# Side-chain swaps in a minibinder against mannose-6-phosphate isomerase

Our target was mannose-6-phosphate isomerase from Arthrobacter: MLTPHLYDTVPTVSQRGTLTAARGPGLLIDWDPADIPDALDRLAEQHPEHFTGPDALPQHPVPFRMRLLDAGAPPPILIHPSVEQAQAGFIREQARGVPMGAGNRNYKDCHAKVEVAVAVSPVSVLSGERNPATLREVAEGLDLPWLRSFVTFQHESPSHAVLRMTRDEQQRALRETNFAVDRATNPTGAVADTVATVRRLRELFPGDRGILYAVCMNHIHLEPGQAMVTPAGCLHTYVSGQAVVLMSISENSLRVGLTRDYVDTGELQQVLREDQPTPAPLPVIPVDGFQDRIPLWSEDLHLGRAVLDDTEETVQLGRFAIVLSAKGRAEITVGGTTTPVSEGCRVLYLGDPAQARVRGPAQLFIATRR

Our starting binder was a helical design of 64 residues: DIFQIVKKAAKEAKEEGDKELLKLVLTLIKLLEDTDDEDEYEKYFEVFFEIFKEWRRFRRRRRR

The site centred on a target helix, with polar Glu84 and Gln87 near one end, followed by small Ala88, hydrophobic Phe90 and Ile91, and then Arg92, Gln94 and Ala95. The binder laid its second and third helices against it. At each step, a script made one or two swaps in the running best binder. All structures and binding effects were computed rather than measured.

## Threonine 27 to valine, lysine 43 to arginine

Swapping threonine 27 to valine and lysine 43 to arginine was predicted to benefit binding relative to the start, and both were kept. Val27 gave up a hydrogen bond to the target's Gln87 but still packed against Gln87 and Ala88, and now Glu84 too. Arg43 stayed against the target's Ala95 and added a hydrogen bond to its backbone. Either swap could have supplied the gain.

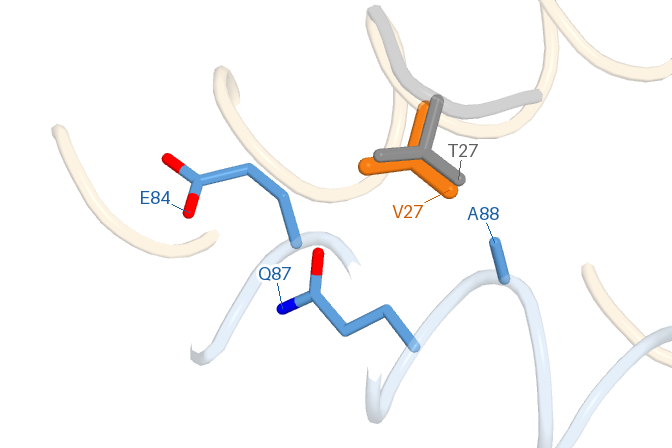
Threonine 27 (old, gray) to valine (new, orange), with the target's Glu84, Gln87 and Ala88 in blue. Only one of the repeated predictions is pictured each time, with dashes for its possible hydrogen bonds; the description keeps to bonds found in a majority of the models.

## Lysine 23 to threonine

Changing lysine 23 to threonine strengthened predicted binding, and the swap was carried forward. Lys23 had already lost its original salt bridge to the target's Glu84 and touched only Val83. The shorter threonine rested against Glu84, and hydrogen bonds appeared nearby: the binder's Glu20 and Leu24 each made a backbone bond with the target's Gln87, and Glu20 also bonded to the target's His111. Perhaps less bulk let the helix settle better.

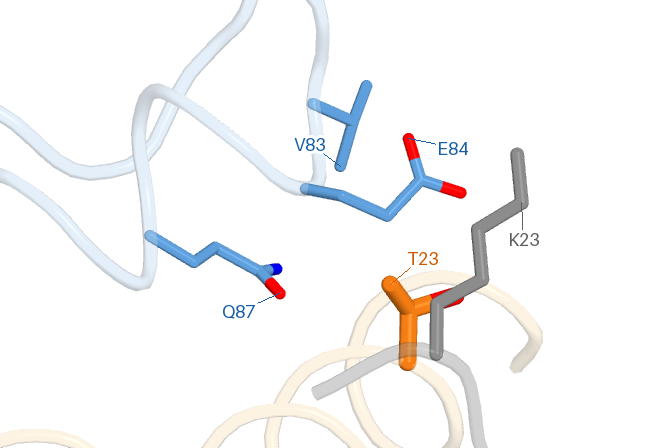
Lysine 23 to threonine, with the target's Val83, Glu84 and Gln87.

## Tryptophan 55 to alanine

Benchmarked against the running best, the tryptophan 55 to alanine variant ranked lower for predicted binding and was dropped. The broad indole ring had lain against the target's Cys110 and His111. Alanine, presumably too short to reach that loop, made no lasting contact.

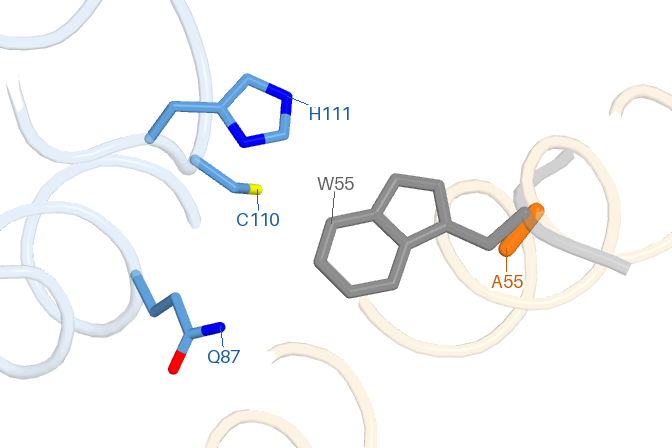
Tryptophan 55 to alanine, with the target's Gln87, Cys110 and His111.

## Leucine 31 to tyrosine

The binder bearing leucine 31 to tyrosine fell far short of the running best in the predictions, so leucine stayed. It had nestled among the target's Ala88, Ile91 and Arg92. With tyrosine, the binder could not be placed reliably, possibly because the larger, hydroxyl-tipped ring did not fit.

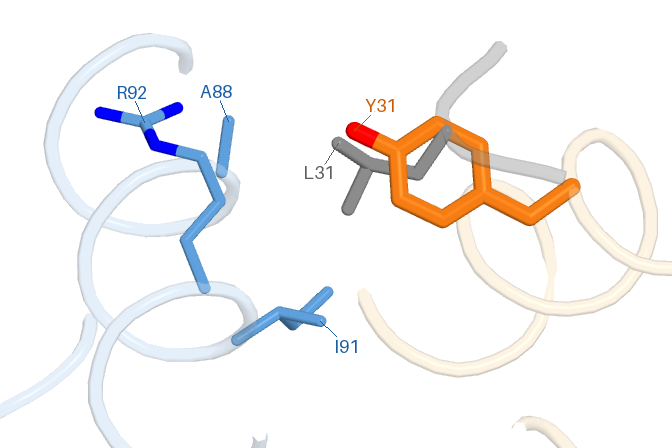
Leucine 31 to tyrosine, with the target's Ala88, Ile91 and Arg92.

## Tyrosine 44 to leucine, isoleucine 51 to leucine

Swapping tyrosine 44 and isoleucine 51 to leucine was predicted to harm binding, and neither swap was kept. Leu44 held the target's Ile91 and Ala95 but missed Arg92, which tyrosine had reached. Leu51 added the target's Ile91 to Phe90 and Cys110, while the binder's Trp55 lost Cys110. The shorter reach at 44 or the altered branching at 51 could have been responsible.

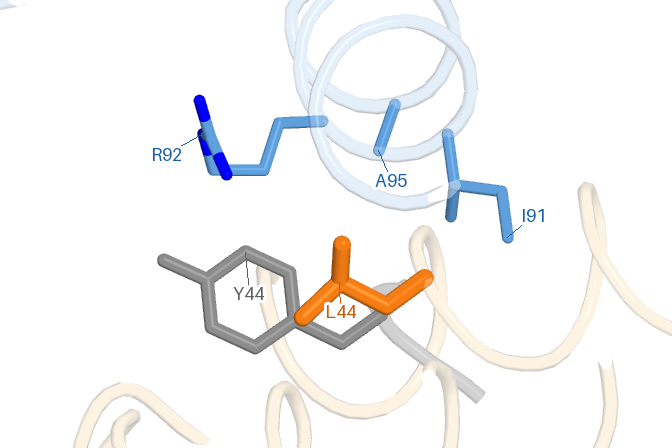
Tyrosine 44 to leucine, with the target's Ile91, Arg92 and Ala95.

## Arginine 62 to methionine

What arginine 62 to methionine did to predicted binding was strengthen it, giving a new running best. Arginine had leaned on the target's Pro61, whereas methionine only grazed Gly53 and Ala56. The binder's Trp55 also lost its packing against the target's Cys110 and His111. These contacts did not explain the gain.

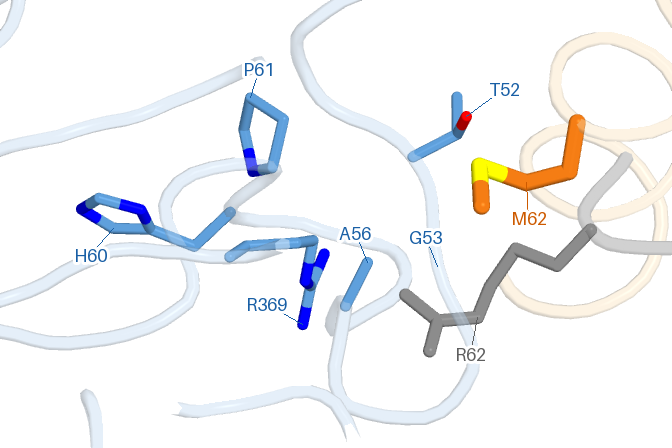
Arginine 62 to methionine, with the target's Gly53, Ala56 and Pro61.

## Threonine 23 to arginine, isoleucine 51 to leucine

Against the running best, threonine 23 to arginine with isoleucine 51 to leucine ranked lower for predicted binding and was set aside. Arg23 gained a salt bridge to the target's Glu84, and Leu51 reached the target's Cys110 as well as Phe90. Yet the hydrogen bonds that had arrived with Thr23 disappeared, a loss that may have outweighed the new charge pair.

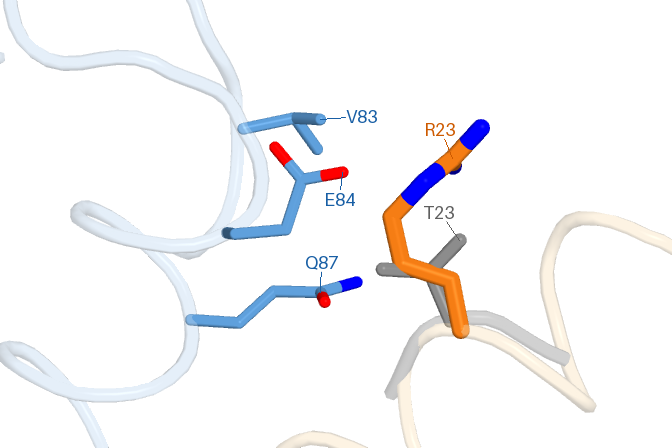
Threonine 23 to arginine, with the target's Val83, Glu84 and Gln87.

## Leucine 24 to asparagine

The binder bearing leucine 24 to asparagine was predicted to underperform the running best by a wide margin and was discarded. Leu24 had met the target's Gln87 through both packing and a backbone hydrogen bond. Asparagine, similar in size but polar, gave no dependable binding geometry, suggesting that hydrophobic character mattered here.

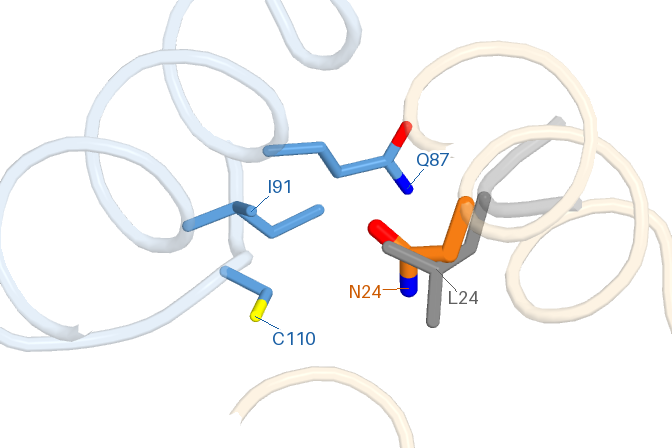
Leucine 24 to asparagine, with the target's Gln87, Ile91 and Cys110.

## Leucine 31 to isoleucine, valine 47 to alanine

Leucine 31 to isoleucine with valine 47 to alanine was computed to be highly detrimental to binding, and both were dropped. Ile31 touched the target's Ala88 and Ile91, as leucine had. Ala47 kept the target's Ile91 and Gln94 but lost Phe90 and Ala95. That thinner packing was a plausible cause, though the swaps were not tested apart.

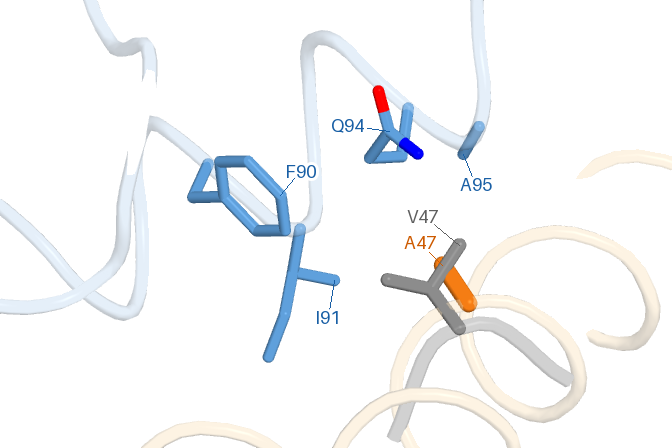
Valine 47 to alanine, with the target's Phe90, Ile91, Gln94 and Ala95.

## Phenylalanine 58 to tryptophan

Changing phenylalanine 58 to tryptophan left predicted binding about as it was, so phenylalanine stayed. Its ring had covered the target's Ala56, Leu57 and Pro58, while tryptophan met Pro61 instead. One aromatic contact with this loop apparently stood in for another.

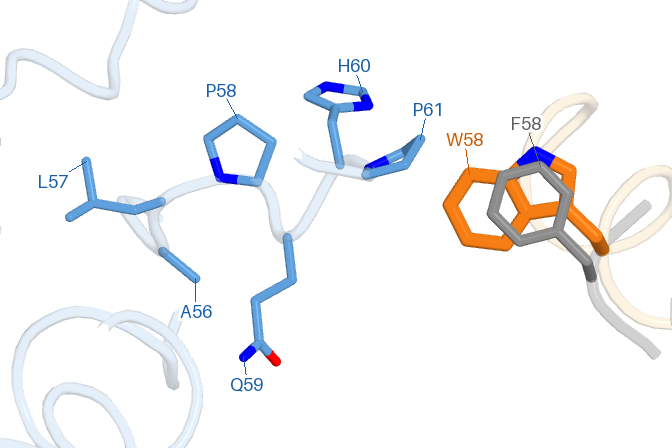
Phenylalanine 58 to tryptophan, with the target's Ala56 through Pro61.

## Glutamate 20 to glycine, leucine 24 to valine

Compared with the running best, glutamate 20 to glycine with leucine 24 to valine ranked far lower for predicted binding and was rejected. Both original residues had engaged the target's Gln87, and Glu20 had also reached the target's Val83 and His111. No trustworthy complex emerged. Both replacements are smaller and less helix-friendly, so either might have unsettled this stretch.

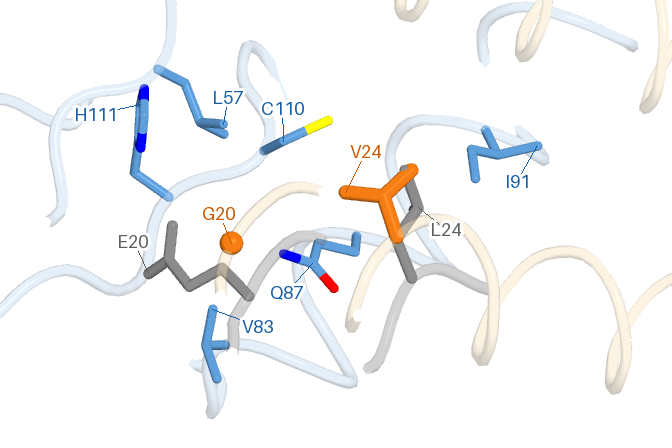
Glutamate 20 to glycine and leucine 24 to valine, with the target's Val83, Gln87 and His111.

## Leucine 24 to glycine, glutamate 54 to aspartate

The binder bearing leucine 24 to glycine and glutamate 54 to aspartate trailed far behind the running best in the predictions and was not kept. Gly24 retained the backbone bond to the target's Gln87, but neither it nor the binder's Thr23 packed there any longer. Asp54 lost glutamate's faint contact with the target's Pro58 and Gln59. The backbone bond was apparently not enough without the surrounding packing.

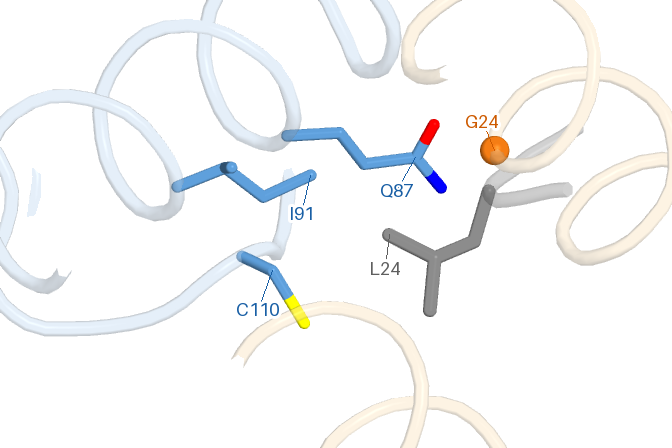
Leucine 24 to glycine, with the target's Gln87, Ile91 and Cys110.

## Leucine 24 to phenylalanine, valine 47 to isoleucine

Leucine 24 to phenylalanine with valine 47 to isoleucine was predicted to be very damaging to binding, and the running best stood. Phe24 reached the target's Ile91 as well as Gln87, but the hydrogen bonds from the binder's positions 20 and 24 vanished. Ile47 lost the target's Phe90. Extra bulk at either position may have shifted the helices out of register.

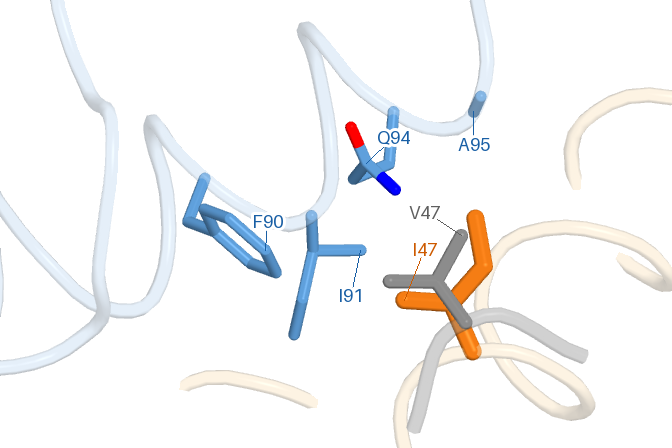
Valine 47 to isoleucine, with the target's Phe90, Ile91, Gln94 and Ala95.

## Isoleucine 51 to proline, phenylalanine 58 to methionine

Swapping isoleucine 51 to proline and phenylalanine 58 to methionine greatly weakened predicted binding, and neither swap was retained. Ile51 had rested on the target's Phe90, and Phe58 on the target's Ala56 to Pro58. The variant's placement was uncertain. Proline may have kinked the third helix, though losing the ring could also have contributed.

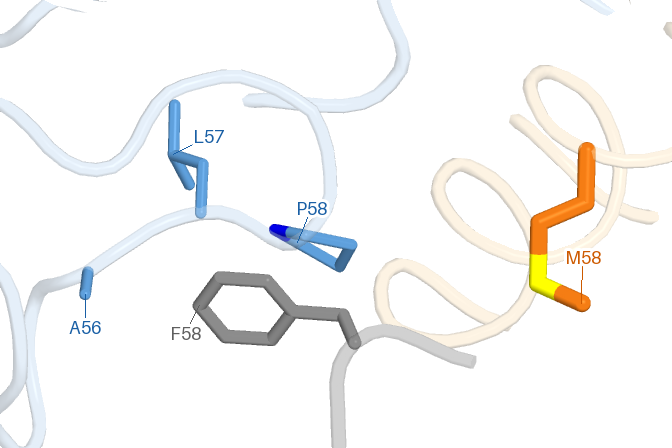
Phenylalanine 58 to methionine, overlaid on the earlier design's pose, with the target's Ala56, Leu57 and Pro58.

## Valine 27 to alanine

Benchmarked against the running best, the valine 27 to alanine variant ranked far lower for predicted binding, so valine remained. Alanine still touched the target's Gln87 and Ala88 but no longer Glu84. This lone swap suggested that valine's branched side chain filled space that a methyl group could not.

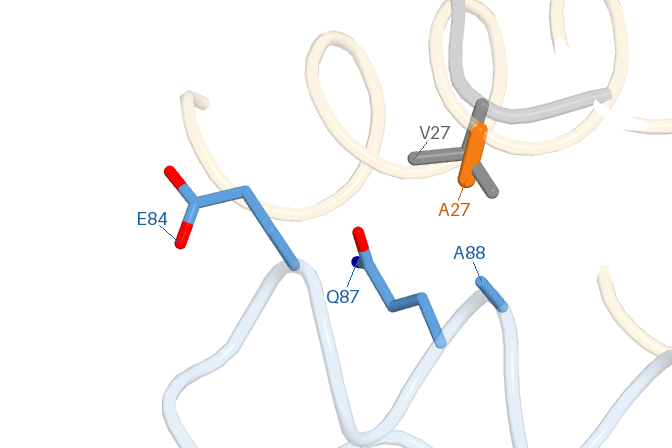
Valine 27 to alanine, with the target's Glu84, Gln87 and Ala88.

## Threonine 23 to phenylalanine, phenylalanine 58 to alanine

The binder bearing threonine 23 to phenylalanine and phenylalanine 58 to alanine was predicted to fare much worse than the running best and was dropped. Phe23 kept the target's Glu84 but traded Gln87 for Val83, while Ala58 had no stable hold on the target's loop. With both ends of the interface altered, neither swap could be singled out.

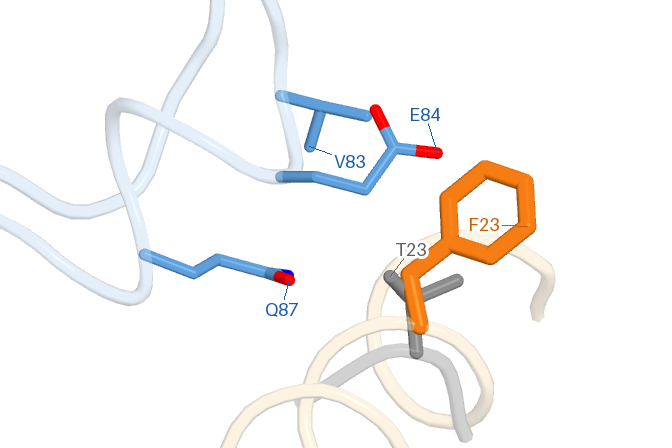
Threonine 23 to phenylalanine, with the target's Val83, Glu84 and Gln87.

## Leucine 24 to glutamate, phenylalanine 58 to tyrosine

Leucine 24 to glutamate with phenylalanine 58 to tyrosine was computed to be strongly detrimental to binding, and both were discarded. The original residues had held the target's Gln87 and its Ala56 to Pro58 loop, but the variant found no convincing position. Charge at 24 seemed the likelier cause, since every variant lacking Leu24 had fared poorly and position 58 had tolerated another aromatic ring.

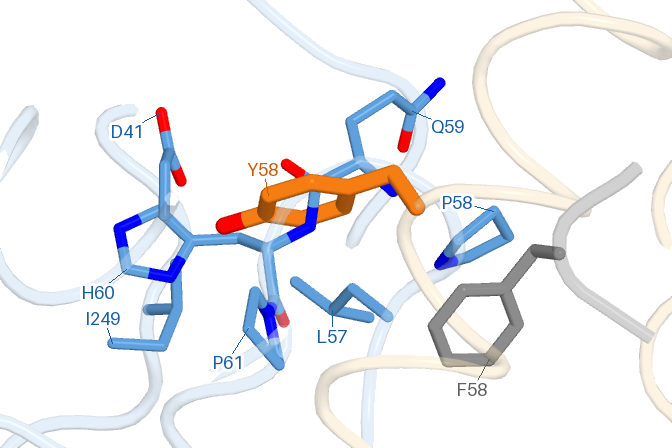
Phenylalanine 58 to tyrosine, overlaid on the earlier design's pose, with the target's Leu57 through Pro61.

## The overall best and what the target favored

The overall best combined threonine 27 to valine, lysine 43 to arginine, lysine 23 to threonine and arginine 62 to methionine. It ranked far above the start for predicted binding, with a confidently modelled interface.

Its sequence was: DIFQIVKKAAKEAKEEGDKELLTLVLVLIKLLEDTDDEDEYERYFEVFFEIFKEWRRFRRRMRR

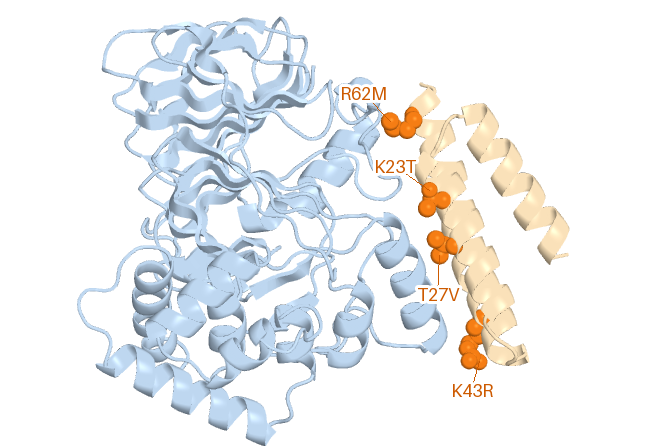
The final complex, with the target pale blue, the binder pale orange and side chains changed from the start as orange spheres.

On the binder's second helix, the predictions favored a close fit around the target's Gln87 and Ala88: hydrogen-bonding Glu20, compact Thr23, and the aliphatic Leu24, Val27 and Leu31. On the third helix, they favored Tyr44, Val47 and Ile51 covering the target's Phe90 to Ala95, with the binder's Arg43 bonding to the backbone there. They also favored an aromatic ring at binder position 58 against the target's loop. The binder's Trp55 was preferred to alanine and its Met62 to arginine, although neither made a firm contact in the final complex.

The predictions went against asparagine at binder position 24, alanine at 27 and tyrosine at 31. Paired swaps also cautioned, less directly, against large residues at 23, other replacements at 24, resizing Val47, and glycine or proline within these helices. Overall, they favored snug, mostly hydrophobic packing that preserved the hydrogen bonds to the target's Gln87 and His111.